How does a helical binder get a grip on a surface where the greasy spots are small and hemmed in by charge? This site, on a copper resistance CopC family protein from Alphaproteobacteria, posed that problem. Its loops and strands offered a leucine and a valine, set among threonines, glutamates, arginines and a histidine.

The target sequence: MKTLRILIAGAVSSLLFVSTAWPHAHLDRASPAERAEETTSPAAVTLTFTQEIELTLSSIKVTNGKGEPIPTGAPENVGGNRKSLRVGLPRLAPGVYKVDWAVTSVDTHRVDGSYTFAIKP

The starting design, a 72-residue minibinder: SNAADELIEEIERKIRFIRRIQNRIYREKRNNKGGDAAVIREIRFLQEALRKLIEALIRDIARLFRVLAASQ

Structure prediction before any mutation:
Amino acid sequence: MKTLRILIAGAVSSLLFVSTAWPHAHLDRASPAERAEETTSPAAVTLTFTQEIELTLSSIKVTNGKGEPIPTGAPENVGGNRKSLRVGLPRLAPGVYKVDWAVTSVDTHRVDGSYTFAIKP
Amino acid sequence: SNAADELIEEIERKIRFIRRIQNRIYREKRNNKGGDAAVIREIRFLQEALRKLIEALIRDIARLFRVLAASQ
């Protein structure tokens, strides 16, 4: 009876440990921020994550309010910061823009998300 | 020389990451004896990621040779 209870307790502890031990990269900061209302055309989209990301396996896509893609520069880290992801932007007209991002963490897990920002007239 | 050293470090990081991807593919295949569709999709993503990383690694190695040749 004690041996069975020890085995069950060990199994439960292992499940709880596994549930809490699977970290993924999460978006920490964005510029432009989610739902920001910018007064000027931002030069770039810059994202910072909670873990280092693999640049080769990471992307940012930007679309306008009509769903048309905005051409961007190549993805890069900011100043050698491997938690960061940036793409340059052309000059943008006033309107609403959607950012779709996807990153692969150095832990091999992919995470993605999206948000919007606006440029005031 | 510092440019070559930085490239060597990046190449080494990429090789270690490639091995982590390969190890994860192996583990996911062993753990998916029931053929779970979500696991199959993840394996396909990891295989495509591996292809992109190997292509990037080849480019980094080519760049290293150019840097070394220029340094004399």

A script chose the mutations, and each candidate was built on and compared with the working design, the best one so far. All structures and binding outcomes here were computed, not measured.

At the start, the binder's first helix ran from the target's Arg82 and Glu54, past Val106 and Thr108, to His109. Its second helix lay against Leu57 and reached Thr56 and Arg110.

The first candidate changed arginine 13 to aspartate. On the first helix, Arg13 had rested against the target's Arg82, positive beside positive. The variant was one to drop, predicted to bind far worse. Asp13 did form a salt bridge with Arg82, but the binder's Glu10 lost its own bridge to that residue. The mutation seems to have traded one ion pair for another while giving up the packing of a long side chain.

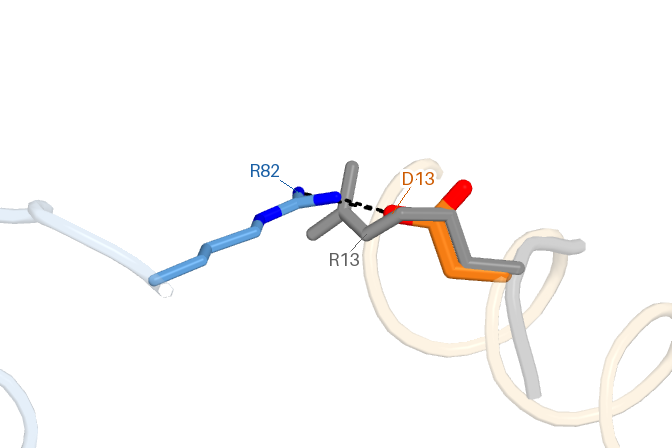
Arginine 13 to aspartate beside the target's Arg82, with the old side chain in gray, the new one in orange and target residues in blue. Each close-up shows one of several predicted models, with close polar atoms joined by dashes; the discussion ignores those that don't recur across predictions.

The next candidate paired two mutations, phenylalanine 45 to tryptophan and isoleucine 58 to arginine, both on the second helix. Phe45 had leaned on the target's Arg110, while Ile58 had no lasting contact. From what the model said, the pair likely enhanced binding, and both entered the working design. Trp45 touched the target's Thr104 as well as Arg110, and the binder's Glu42 gained a salt bridge to Arg110. Arg58 stayed out of the interface. The broader ring is the more obvious explanation, though neither mutation was tested alone.

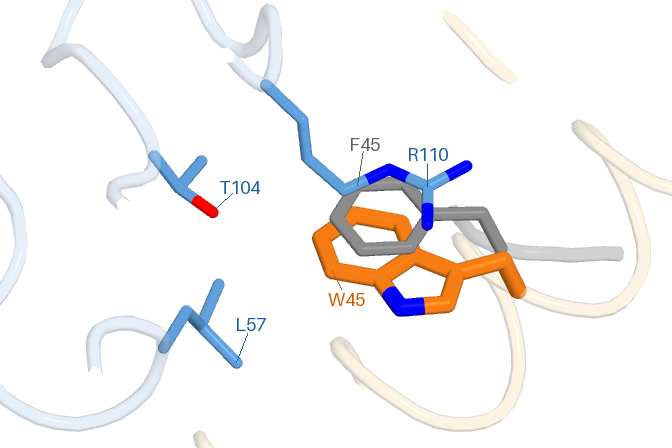
Phenylalanine 45 to tryptophan, with the target's Leu57, Thr104 and Arg110.

Then came phenylalanine 17 to methionine, in the middle of the first helix's binding face. The ring had touched the target's Glu54, Leu57, Val106 and Thr108. As I read the prediction, this was a gain for binding, and it was carried forward. Met17 let go of Leu57 but kept the others. Since it added no partner, the contacts alone don't explain the gain; perhaps a flexible, nonpolar chain fitted this uneven spot better than a rigid ring.

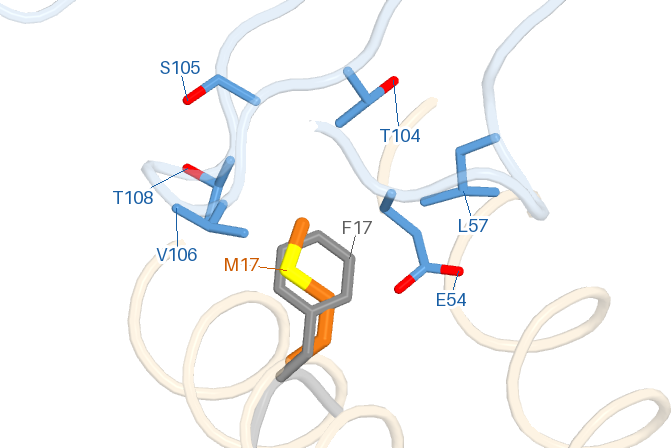
Phenylalanine 17 to methionine, among target residues including Glu54, Leu57, Val106 and Thr108.

Another candidate changed methionine 17 to asparagine, replacing the side chain that now lay against the target's Glu54, Val106 and Thr108. In this variant, the binder's predicted hold was far weaker, so methionine stayed. The binder could not be placed reliably, leaving no contacts to read. A short amide probably could neither span the patch nor repay the cost of shedding its water.

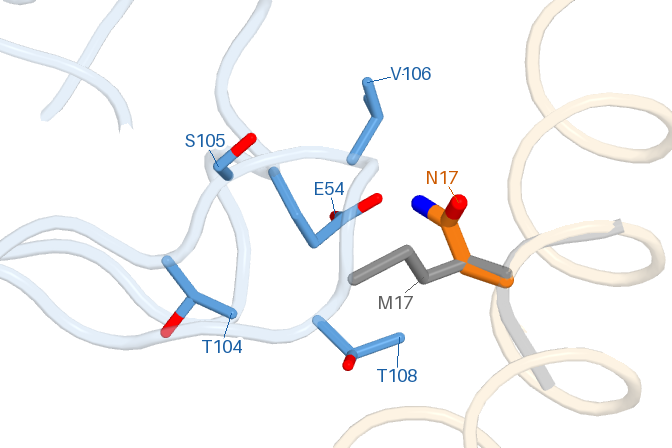
Methionine 17 to asparagine, laid onto the earlier design's pose near the target's Glu54, Val106 and Thr108.

Arginine 20 to glutamine arrived together with lysine 52 to glutamate. Arg20, on the first helix, had only grazed the target's Val106 and Thr108, and Lys52, on the second, had lain against Leu57. This variant was a drop, expected to bind far worse. Gln20 settled on Thr108 and Glu52 still reached Leu57, but the binder's Arg24 no longer packed against the target's His109, and the bridge from Glu42 to the target's Arg110 disappeared. Removing positive charge and adding an acid may have shifted the binder, though the blame can't be divided between the mutations.

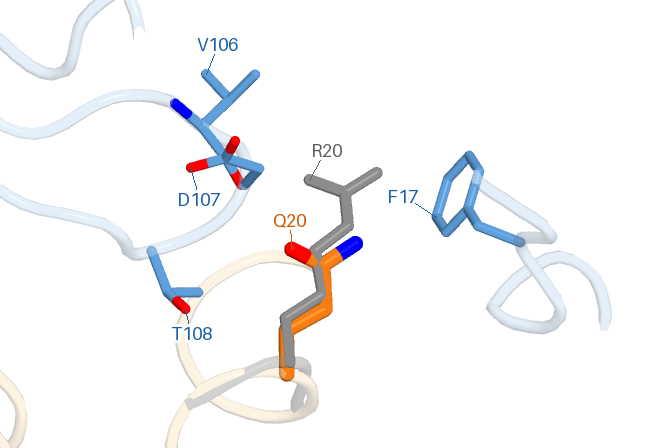
Arginine 20 to glutamine, with the old binder laid onto the new pose beside the target's Phe17, Val106, Asp107 and Thr108.

Farther along the second helix, alanine 56 to leucine enlarged a residue that had just brushed the target's Thr56. By the model's account, this likely diminished binding, and it was set aside. Leu56 made fuller contact with Thr56, and the binder's Lys52 hydrogen-bonded to that threonine's backbone. However, Lys52 came off the target's Leu57, and the binder's Leu53 came off Thr56. The extra bulk apparently rearranged its neighbors more than it extended the interface.

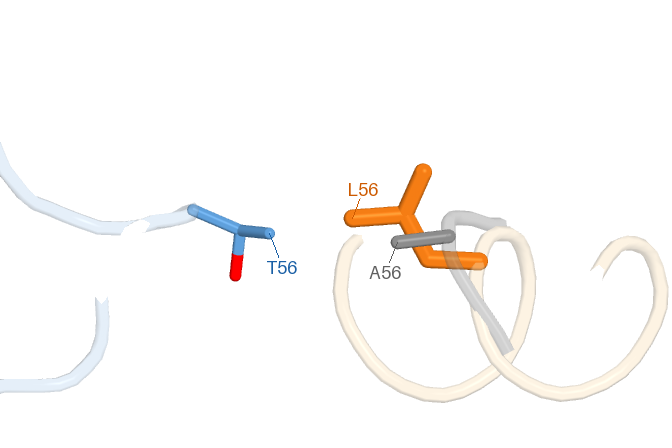
Alanine 56 to leucine, next to the target's Thr56.

Methionine 17 to valine put a short, branched side chain where the long one had spanned the target's Glu54, Val106 and Thr108. The way I saw it, this was a loss for predicted binding, and the working design kept Met17. Val17 reached only Val106. The binder's Arg20 and Arg24 gained hydrogen bonds to the Val106 backbone and Thr108, respectively, but Arg24 lost its packing with the target's His109. Being nonpolar was seemingly not enough at position 17 without the reach to match.

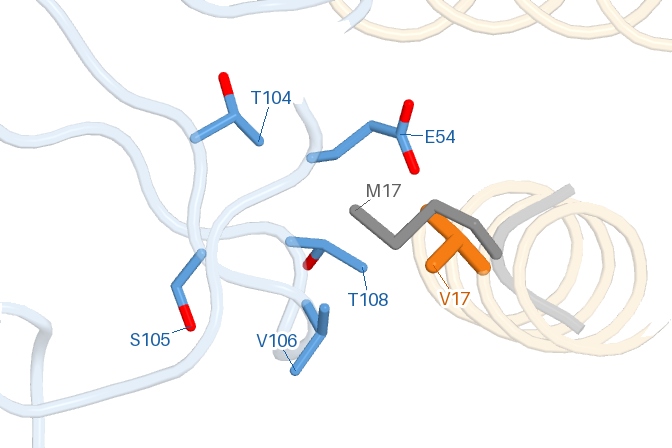
Methionine 17 to valine, facing the target's Glu54, Thr104, Ser105, Val106 and Thr108.

The following candidate changed arginine 20 to methionine, where the arginine had made only glancing contact with the target's Val106 and Thr108. The binder's modelled hold was weaker, so Arg20 remained. Met20 lay against the target's Asp107 and Thr108, while the binder's Arg24 again slipped off His109. Arginine's charge may suit the neighborhood of an aspartate better than a neutral chain does, even without a steady salt bridge.

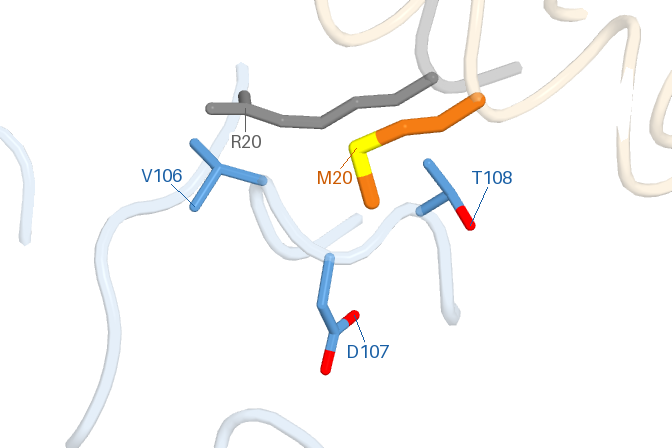
Arginine 20 to methionine, with the target's Val106, Asp107 and Thr108.

Methionine 17 to valine then returned alongside lysine 33 to proline. Met17 had covered the target's Glu54, Val106 and Thr108, whereas Lys33, in the loop between the helices, had no regular partner on the target. The variant was a discard, computed to bind far worse. Its contacts changed just as with valine alone, and Pro33 made none. The shortened side chain probably contributed, but the contacts don't explain the steeper fall.

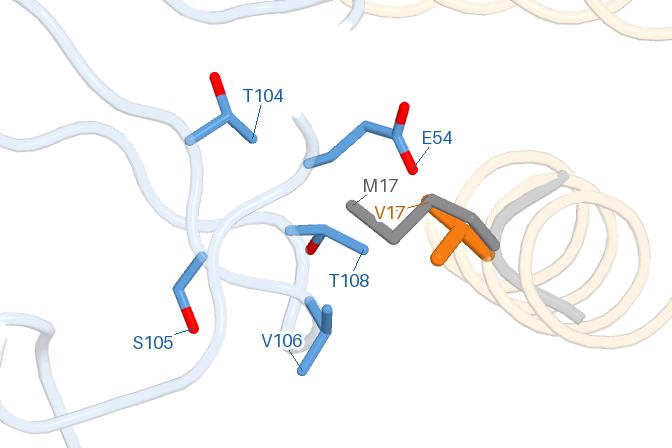
Methionine 17 to valine in the double mutant, near the target's Glu54, Val106 and Thr108.

Lysine 33 to proline was also tried by itself, altering only that loop residue away from the interface. From what the model said, it likely had no real effect on binding, and it was not adopted. Pro33 stayed clear of the target too. The loop appeared to tolerate proline's rigid backbone, which pointed to valine, or the combination, as the previous candidate's trouble.

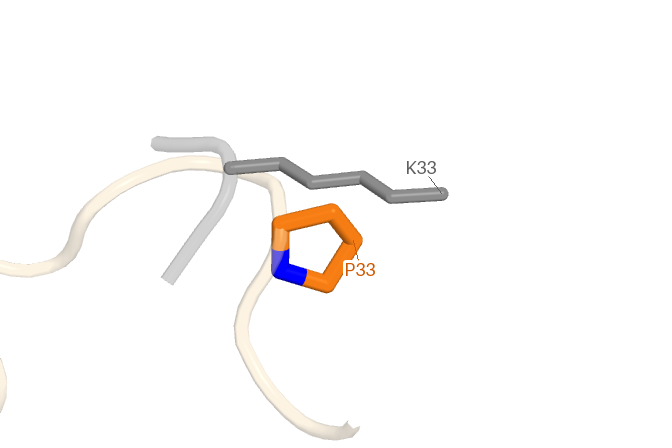
Lysine 33 to proline, with no target residue near enough to draw.

Next, glutamate 10 to leucine was combined with methionine 17 to glutamine. Glu10, early in the first helix, had sat near the like charge of the target's Glu54, and Met17 had touched Glu54, Val106 and Thr108. To my eye, the prediction was a large loss for binding, and neither mutation was kept. No trustworthy bound arrangement emerged. Glutamine is about as long as methionine, so the result fitted the idea that position 17 dislikes polar groups, but losing Glu10 could also have mattered.

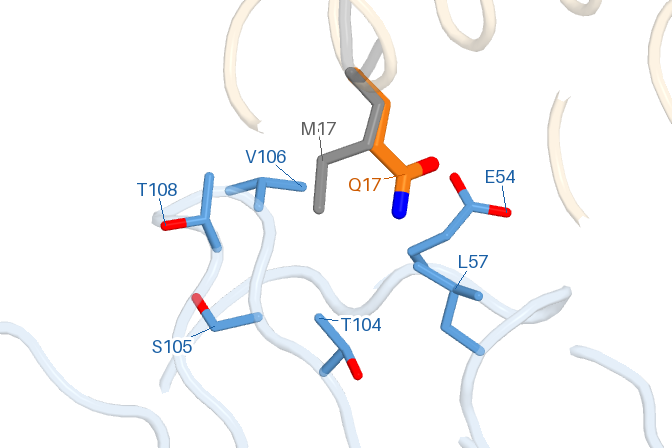
Methionine 17 to glutamine, laid onto the earlier design's pose among the target's Glu54, Leu57, Val106 and Thr108.

Leucine 53 to valine trimmed a second-helix residue that had contacted the target's Glu54, Thr56 and Leu57. In this variant, the binder's computed hold was about unchanged, and Leu53 stayed. Val53 kept only Leu57, and the binder's Ile21 left the target's Thr108. Meanwhile, the binder's Ala56 picked up Thr56, Arg20 settled on Val106 and Arg24 hydrogen-bonded to Thr108. Those small adjustments plausibly offset the losses.

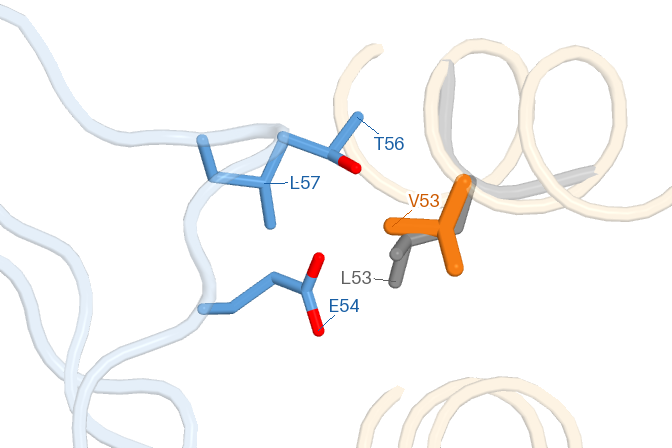
Leucine 53 to valine, with the old binder laid onto the new pose by the target's Glu54, Thr56 and Leu57.

Arginine 13 to methionine removed the positive charge that had lain against the target's Arg82. The variant was a drop, predicted to bind far worse. Met13 touched the target's Val106 instead of Arg82. New salt bridges joined the binder's Glu9 to Arg82 and its Lys14 to Glu54, but farther along, Arg24 lost its packing with His109. As with aspartate, relieving the repulsion seemed not to make up for leaving Arg82 uncovered.

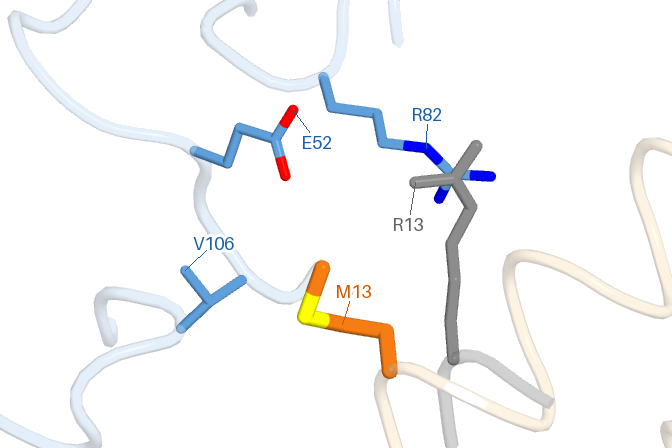
Arginine 13 to methionine, with the target's Glu52, Arg82 and Val106.

Arginine 20 to phenylalanine placed a ring where the arginine had skimmed the target's Val106 and Thr108. According to the model, this likely diminished binding a great deal, and it was rejected. Phe20 rested on Thr108, but the binder's Arg24, Trp45 and Leu53 lost their packing with His109, Thr104 and Thr56, respectively. Like the other replacements at position 20, it gained local contact while apparently unsettling the wider interface.

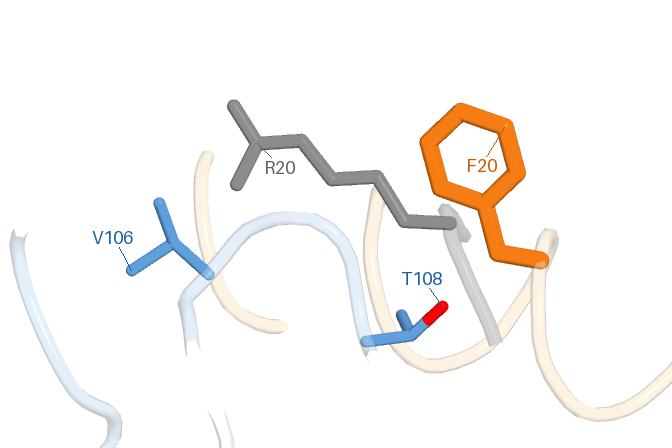
Arginine 20 to phenylalanine, beside the target's Val106 and Thr108.

Arginine 13 to tryptophan placed a ring where the arginine had pressed against the target's Arg82. The way I saw it, this was a gain for predicted binding, and Trp13 joined the working design. It kept the contact with Arg82, added the target's Glu52 and Val106, and hydrogen-bonded to Glu54. The binder's Arg20 also settled against Val106. Like arginine, tryptophan offers a flat face and a hydrogen-bond donor, which aspartate and methionine lack. It probably did better by offering more surface without the repelling charge.

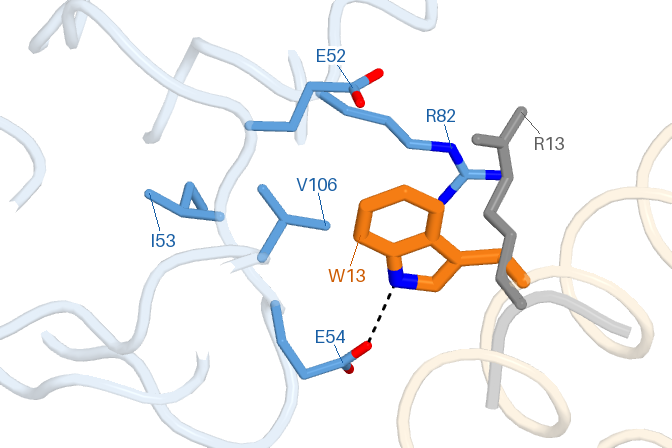
Arginine 13 to tryptophan, among the target's Glu52, Ile53, Glu54, Arg82 and Val106.

One position along, lysine 14 to arginine altered a residue that had been in faint contact with the target's Glu54 and Thr56. In this variant, the binder's expected hold was weaker, so Lys14 was retained. Arg14 formed a salt bridge with Glu54, while the binder's Leu53 lost Thr56. That same contact had been lost harmlessly with Val53, so the contacts leave this decline unexplained.

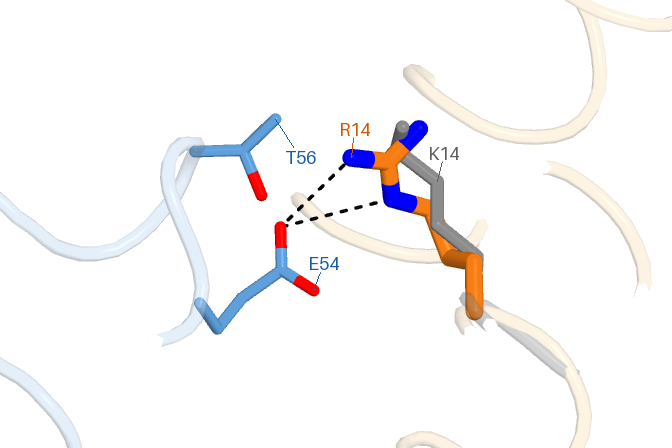
Lysine 14 to arginine, near the target's Glu54 and Thr56.

The best design overall therefore carried arginine 13 to tryptophan, phenylalanine 17 to methionine, phenylalanine 45 to tryptophan and isoleucine 58 to arginine. It was predicted to bind far better than the start, with a confidently modelled interface.

Its sequence: SNAADELIEEIEWKIRMIRRIQNRIYREKRNNKGGDAAVIREIRWLQEALRKLIEALRRDIARLFRVLAASQ

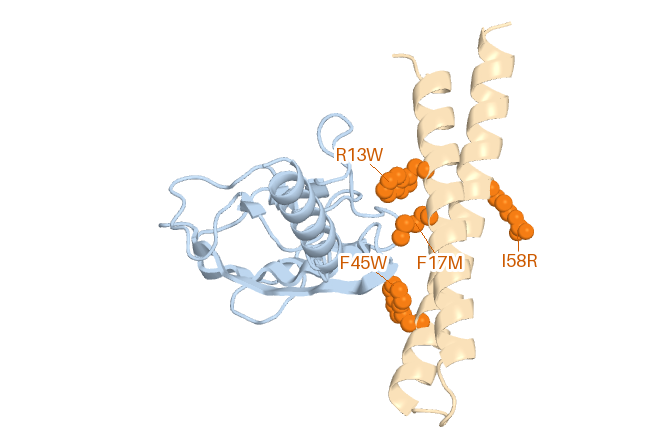
The whole final complex, with the target in pale blue, the binder in pale orange and the side chains that differ from the start as orange spheres.

Against this target, the predictions favored broad or flexible side chains that could lie across both nonpolar and charged residues. On the first helix, that meant tryptophan at 13, covering the target's Glu52, Arg82 and Val106 while hydrogen-bonding to Glu54, and a long, nonpolar methionine at 17, spanning Glu54, Val106 and Thr108. They also favored keeping arginine at 20 and leaving the binder's Arg24 against the target's His109, since every candidate seen to lose that packing fared worse. On the second helix, the favored arrangement had Trp45 over the target's Thr104 and Arg110, with Glu42 bridging to Arg110, although Trp45 was only tested together with Arg58. The binder's Ala49, Lys52 and Leu53 surrounded the target's Leu57, and valine was tolerated at 53.

The predictions disfavored short or polar residues at 17, aspartate or methionine at 13, nonpolar replacements at 20, leucine's bulk at 56 and arginine at 14. They also argued against chasing an isolated salt bridge or hydrogen bond, because several candidates gained one and were still predicted to bind worse.